The starting design is a nanobody modelled against the phosphatase-like domain of a beta-lactamase hydrolase-like protein from Cyanophyceae.

Target: METIQKINDELAIAGQISAAELSLIAEQGYKSILNLRAPDEEGFNDLEQISAWDLGLKYLNIPMHQINPQIALFVLQQIAELPKPMLIHCDCASRSVAMALIYIATRQGISLEDAFAQAKKLGVA

Starting nanobody: EVQLLESGGGEVQPGGSLRLSCAASGFTSGIEFMSWYRQAPGKQREWVSTILTPSIIEYAESVKGRFTISRDNAKNTLYLQMSSLRAEDTAVYYCATLLIRIPGGRIYNYRYWGQGTLVTVKP

Folding the sequences together gives this model.
Amino acid sequence: METIQKINDELAIAGQISAAELSLIAEQGYKSILNLRAPDEEGFNDLEQISAWDLGLKYLNIPMHQINPQIALFVLQQIAELPKPMLIHCDCASRSVAMALIYIATRQGISLEDAFAQAKKLGVA
Amino acid sequence: EVQLLESGGGEVQPGGSLRLSCAASGFTSGIEFMSWYRQAPGKQREWVSTILTPSIIEYAESVKGRFTISRDNAKNTLYLQMSSLRAEDTAVYYCATLLIRIPGGRIYNYRYWGQGTLVTVKP
């Protein structure tokens, strides 16, 4: 089963990725990774950033234990700026899909308030 | 047992229309996010469309404006309305889960695939 799941031509989401998946991400033409996990989460991979850099990927970690409007606004800004295609990952993809949903909705003209409300209603935020 | 079953494929002339369906069964909880993919002969499977909510939908550039994804949660069925079909649209079409919800309301990162339905656009 594939853990990396495309939402559109620019964005994919995943839960925690393995070293083998990192290599595949680079081979598949992804340009950047955004990791939403906090370093104190069980299973946080301390070597992931260095491994991604060695593969030529842009890599950013924004620790966010749960969706937080202040941090989420910064995350949205980074999604807009990071080179595409990009992967957003966390532990089980819930935070990742929430941020992707909010980003896509606001790009489509849905208000930020409504986008957060939809994510919350679905239980991902 | 979890199953996704596509239907509605067939042969059409260029410019024709088809409506694909994907019936989901055997899930103990809901299916939260679903997608359509397709695979042309000799090519890798490619993403076509994703529905996150009824109002938050994404399409591959190659099908935008011609295909419409929708979903009936009461019937647990995903649809792809295809119009203005071209020879390049000939492929086996697959539905897939993106994420599912398990008991307790948690999101589970697991992809199920359907068996596929063949769409042939004839010259």

Nobody has measured binding here; every structure and outcome comes from a structure prediction model. Numbering runs sequentially along each chain, not by an antibody scheme, and residues are the binder's unless marked as the target's.

CDR2 lies against a helical surface, with L52 on target I7 and L101, I56 among target L101, I104 and A105, and hydrogen bonds to target N8, Q108 and Q118 around them. F33 in CDR1 meets target V97 and L122, while framework W47 covers target K6 through D9. CDR3 reaches the target's N-terminus, where N109 and R111 both hydrogen-bond to target Q5.

## Mutant 1: I56Q/I57Q

Per the model, I56Q/I57Q probably lowers affinity sharply. In the starting design, I56 nestles among target L101, I104, A105, I110 and Q118, while I57 bonds to target Q108 through its backbone. The mutant cannot be placed reliably. A polar amide in that largely greasy site is the likelier culprit, though the two mutations are not separated.

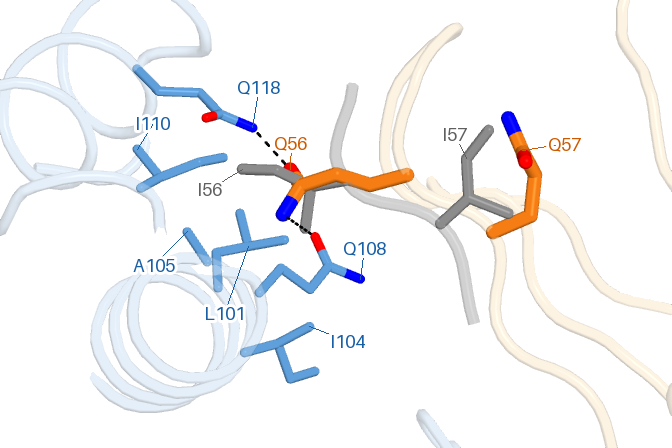
I56Q/I57Q near target L101, I104, A105 and Q108, with old side chains gray, new ones orange and target residues blue. Dashes in these pictures mark polar contacts in a single prediction; a bond that most other predictions lack is treated as absent in the text.

## Mutant 2: L52Y

L52Y is worth a look, because it badly impairs predicted binding. The leucine rests on target I7 and L101, and with tyrosine the model finds no convincing arrangement. Presumably the larger ring does not fit as the binder currently sits.

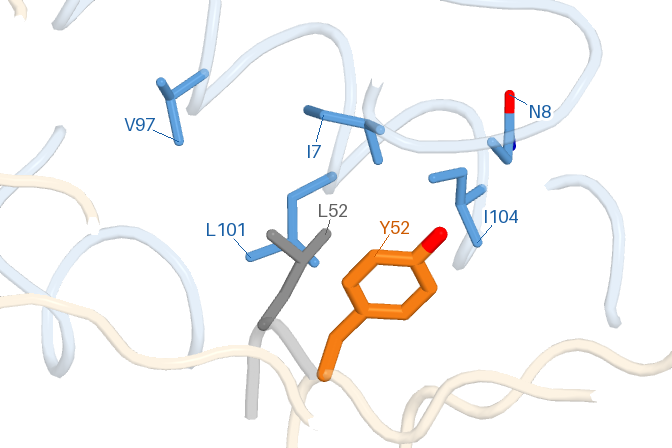
L52Y beside target I7, L101 and I104.

## Mutant 3: N109D

With N109D in place, the modelled binder appears to outbind the starting design, and it becomes the incumbent. The asparagine hydrogen-bonds to target Q5 and the backbone of target T3. Aspartate, which has no side-chain donor, gives up those bonds, keeps target A93 and adds target C92. Meanwhile, T50 moves its hydrogen bond from the backbone of target I7 to that of target K6. These contacts do not readily explain the gain.

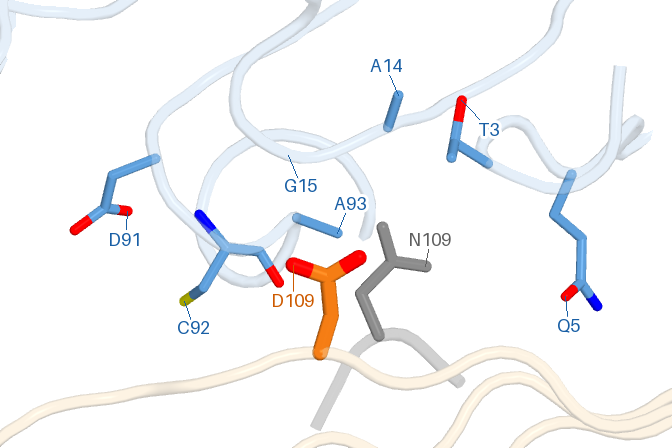
N109D with target T3, Q5, C92 and A93.

## Mutant 4: T53F/R111F

The model suggests that T53F/R111F costs a great deal of affinity. Position 53 only grazes the target before and after, and F111 keeps the arginine's contact with target Q5 while adding target T3. F33 gains contacts too, but L52 leaves target I7, and E58 loses its bond to target N8 and its packing on target I104. The loosening of CDR2 may outweigh the additions.

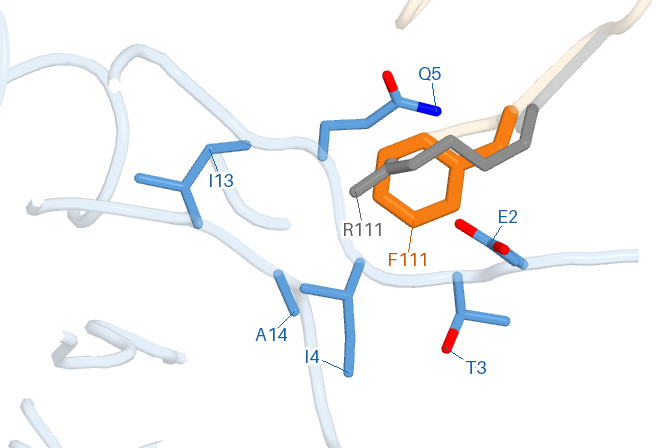
R111F near target E2, T3 and Q5.

## Mutant 5: E58D/D109I/R111D

E58D/D109I/R111D deserves attention, because it severely weakens computed binding. In the incumbent, E58 hydrogen-bonds to target N8 and Q108, D109 touches target C92 and A93, and R111 leans on target Q5. With CDR2 and CDR3 both altered and no trustworthy complex to inspect, the blame cannot be assigned.

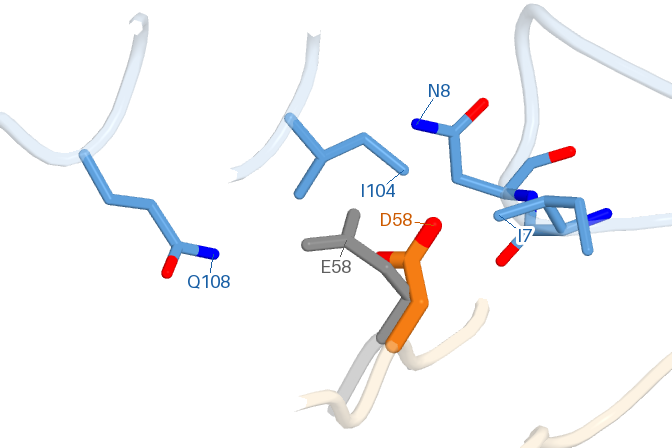
E58D laid onto the earlier design's pose, with target N8, I104 and Q108.

## Mutant 6: I56M/E58Y

Carrying I56M/E58Y, the binder is predicted to fall far short of the incumbent. Both original side chains touch target I104, and the mutant has no dependable pose. Methionine stays hydrophobic but loses the branched shape, while tyrosine replaces a hydrogen-bonding carboxylate with a bulky ring. Either could spoil the fit.

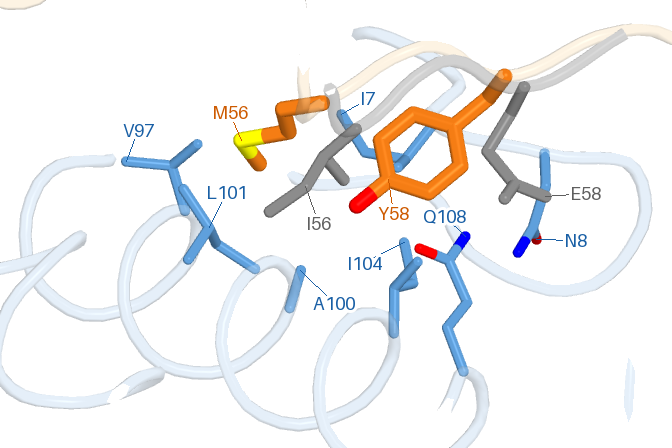
I56M/E58Y laid onto the earlier design's pose, with target N8, L101, I104 and Q108.

## Mutant 7: I31F/T50M/Y108D

According to the model, I31F/T50M/Y108D probably reduces affinity drastically. Beforehand, I31 contacts target G123 and V124, T50 bonds to the backbone of target K6, and Y108 just brushes target C92. Afterwards the docking is uncertain. Losing the threonine hydroxyl is one plausible cause, but the added bulk or charge could also matter.

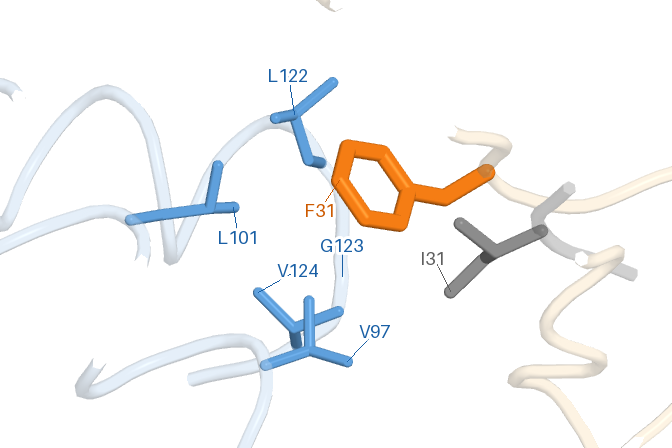
I31F near target L122, G123 and V124.

## Mutant 8: E58D/L99R/R111Y

E58D/L99R/R111Y merits a look, because it impairs predicted binding. The shorter D58 still reaches target N8 but no longer bonds to target Q108. Position 99 makes no lasting contact either way, and Y111 adds a bond to the backbone of target K6. The binder shifts, taking W47 off target K6 and I7, and the new contacts apparently fail to compensate.

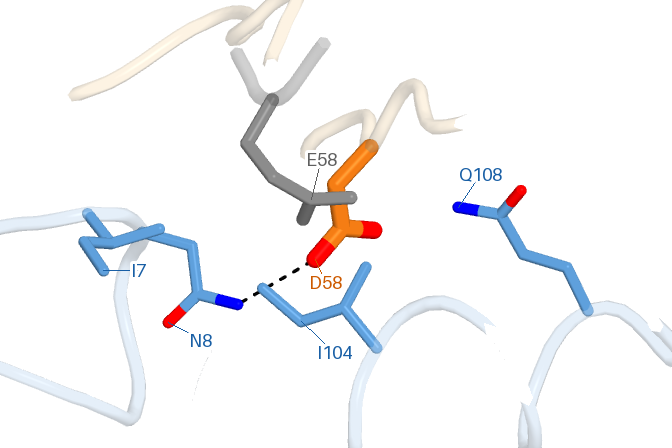
E58D with target I7, N8, I104 and Q108.

## Mutant 9: D109H

With D109H, the modelled binder appears to trail the incumbent by a wide margin. Histidine leaves target C92 and A93 to lie against target T3 and bond to its backbone. The original asparagine makes that bond too, and also does worse than aspartate, so engaging target T3 from here seems a poor trade.

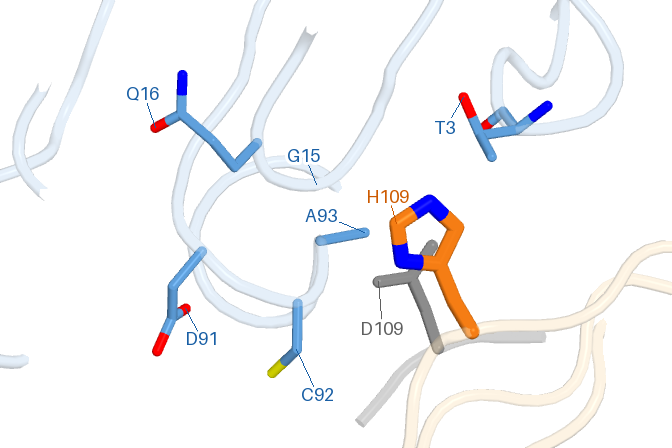
D109H with target T3, C92 and A93.

## Mutant 10: I57T/D109T

Per the model, I57T/D109T probably cuts affinity steeply. In the incumbent, I57 only skims target Q108, while D109 sits on target C92 and A93. The mutant yields no credible complex. Position 109 is already known to be sensitive, but I57T may contribute.

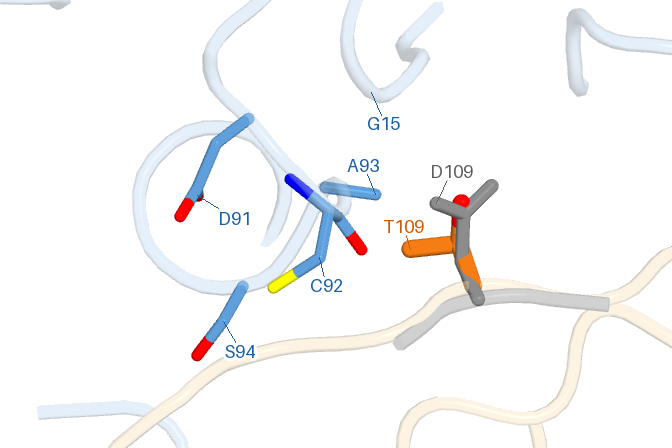
D109T laid onto the earlier design's pose, near target C92, A93 and S94.

## Mutant 11: L52Y/I107V/D109L

L52Y/I107V/D109L is worth examining, because it improves predicted binding, and all three mutations pass into the new incumbent. Y52 hydrogen-bonds to the backbone of target I7 and lays its ring on target L101 and I104, using both its polar and nonpolar parts. V107 settles onto target C92, A93 and S94, a patch the isoleucine hardly reaches, and L109 spans target Q5, I13 and A93.

The binder shifts, giving up the T50 bond and the W47 contacts with target K6 and I7. Since L52Y alone does badly in the starting design, the CDR3 mutations may permit a pose that accommodates the ring.

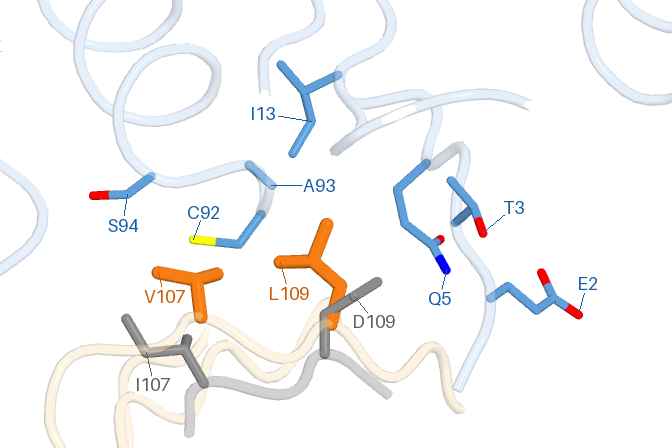
D109L and I107V near target Q5, I13, C92, A93 and S94, with the old binder laid onto the new pose.

## Mutant 12: T53S

With T53S in place, the binder is predicted to underperform the incumbent badly. Both side chains hydrogen-bond to target Q118, so the contacts do not account for the loss. The threonine methyl may help hold the hydroxyl or the loop in position.

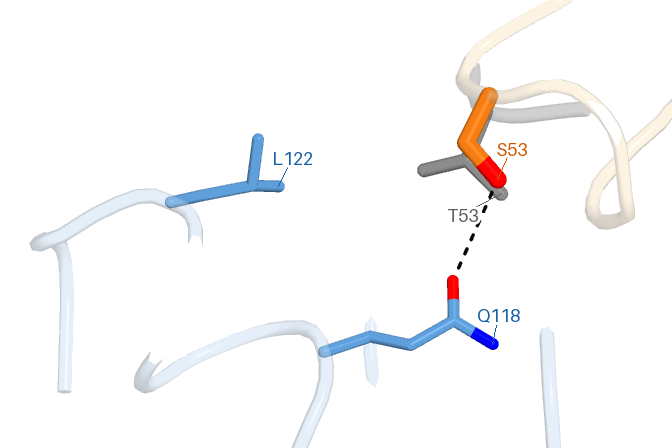
T53S beside target Q118 and L122.

## Mutant 13: Y52L/L99Y/R111Q

The model indicates that Y52L/L99Y/R111Q probably lowers affinity greatly, and it leaves the pose unresolved. Leucine cannot make the Y52 bond to the backbone of target I7. Glutamine, shorter and neutral, may miss the R111 bonds to target Q5 and the backbone of target K6. L99 has no stable contact to lose, though a ring there could still interfere.

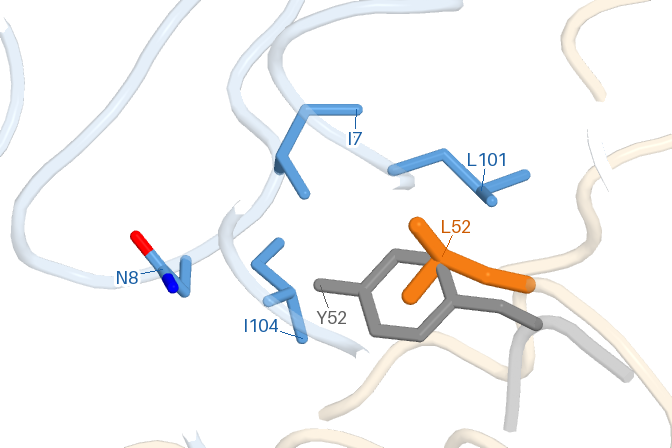
Y52L with target I7, L101 and I104.

## Mutant 14: Y52L/R101L/L109N

Y52L/R101L/L109N repays a look, because it strongly impairs modelled binding. L52 touches target I7 and L101 without the hydrogen bond, N109 exchanges target Q5, I13 and A93 for target C92, and binder position 101 has no consistent partner either way. The binder moves, and R111 loses its bond to target K6. This fits the idea that Y52 and L109 support one pose together, without proving it.

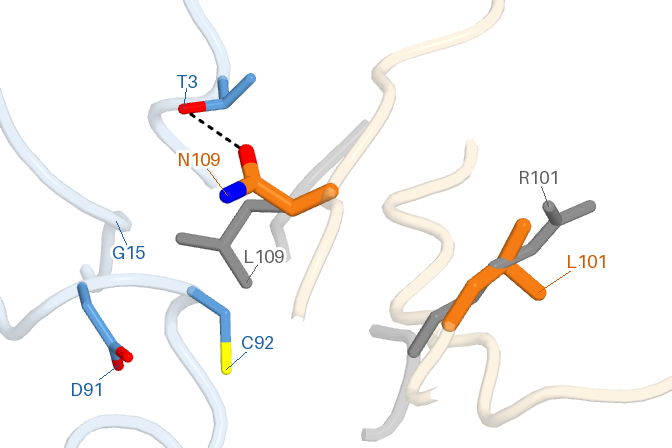
L109N and R101L with target T3, G15, D91 and C92, the old binder laid onto the new pose.

## Mutant 15: I31F/V107I

With I31F/V107I in place, the modelled binder appears to outbind the incumbent, and both mutations are kept. F31 holds on to target L122 and extends to target V124, while I107 touches the same target residues as the valine. Better coverage of that hydrophobic patch by the ring is a reasonable explanation, although neither mutation is tested alone.

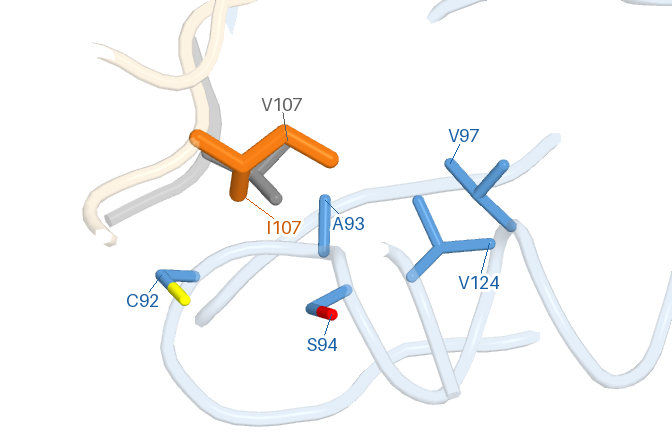
V107I with target C92, A93 and S94.

## The resulting design

The best design is mutant 15, which differs from the start by I31F/L52Y/N109L and is predicted to bind far better, with a confidently modelled interface.

Final nanobody: EVQLLESGGGEVQPGGSLRLSCAASGFTSGFEFMSWYRQAPGKQREWVSTIYTPSIIEYAESVKGRFTISRDNAKNTLYLQMSSLRAEDTAVYYCATLLIRIPGGRIYLYRYWGQGTLVTVKP

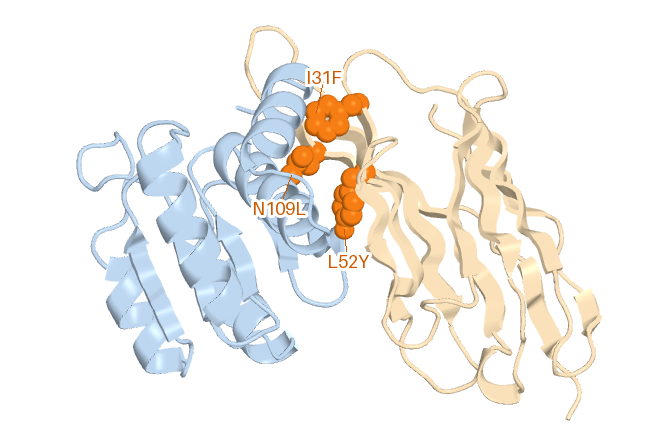
The final complex, with the target pale blue, the binder pale orange and side chains that differ from the start as orange spheres.

## What this target wants

The predictions favor hydrophobic cover for the target's helical face and the residues just beyond it: F33 on target V97 and L101, I56 on target L101 and A105, and F31 on target L122 and V124. In CDR3, they favor aliphatic side chains, with I107 on target C92 through S94 and L109 reaching target I13, the latter in company with Y52.

Polar groups secure the edges. Y52 and R111 bond to the backbone of the target's N-terminal strand, E58 to target N8, and T53 and S55 to target Q118.

The model disfavors serine at 53, histidine at 109, and tyrosine at 52 on its own in the starting design. Every mutant that replaces I56, E58 or R111 also does worse, though always alongside other mutations, so those residues are best kept until tested singly.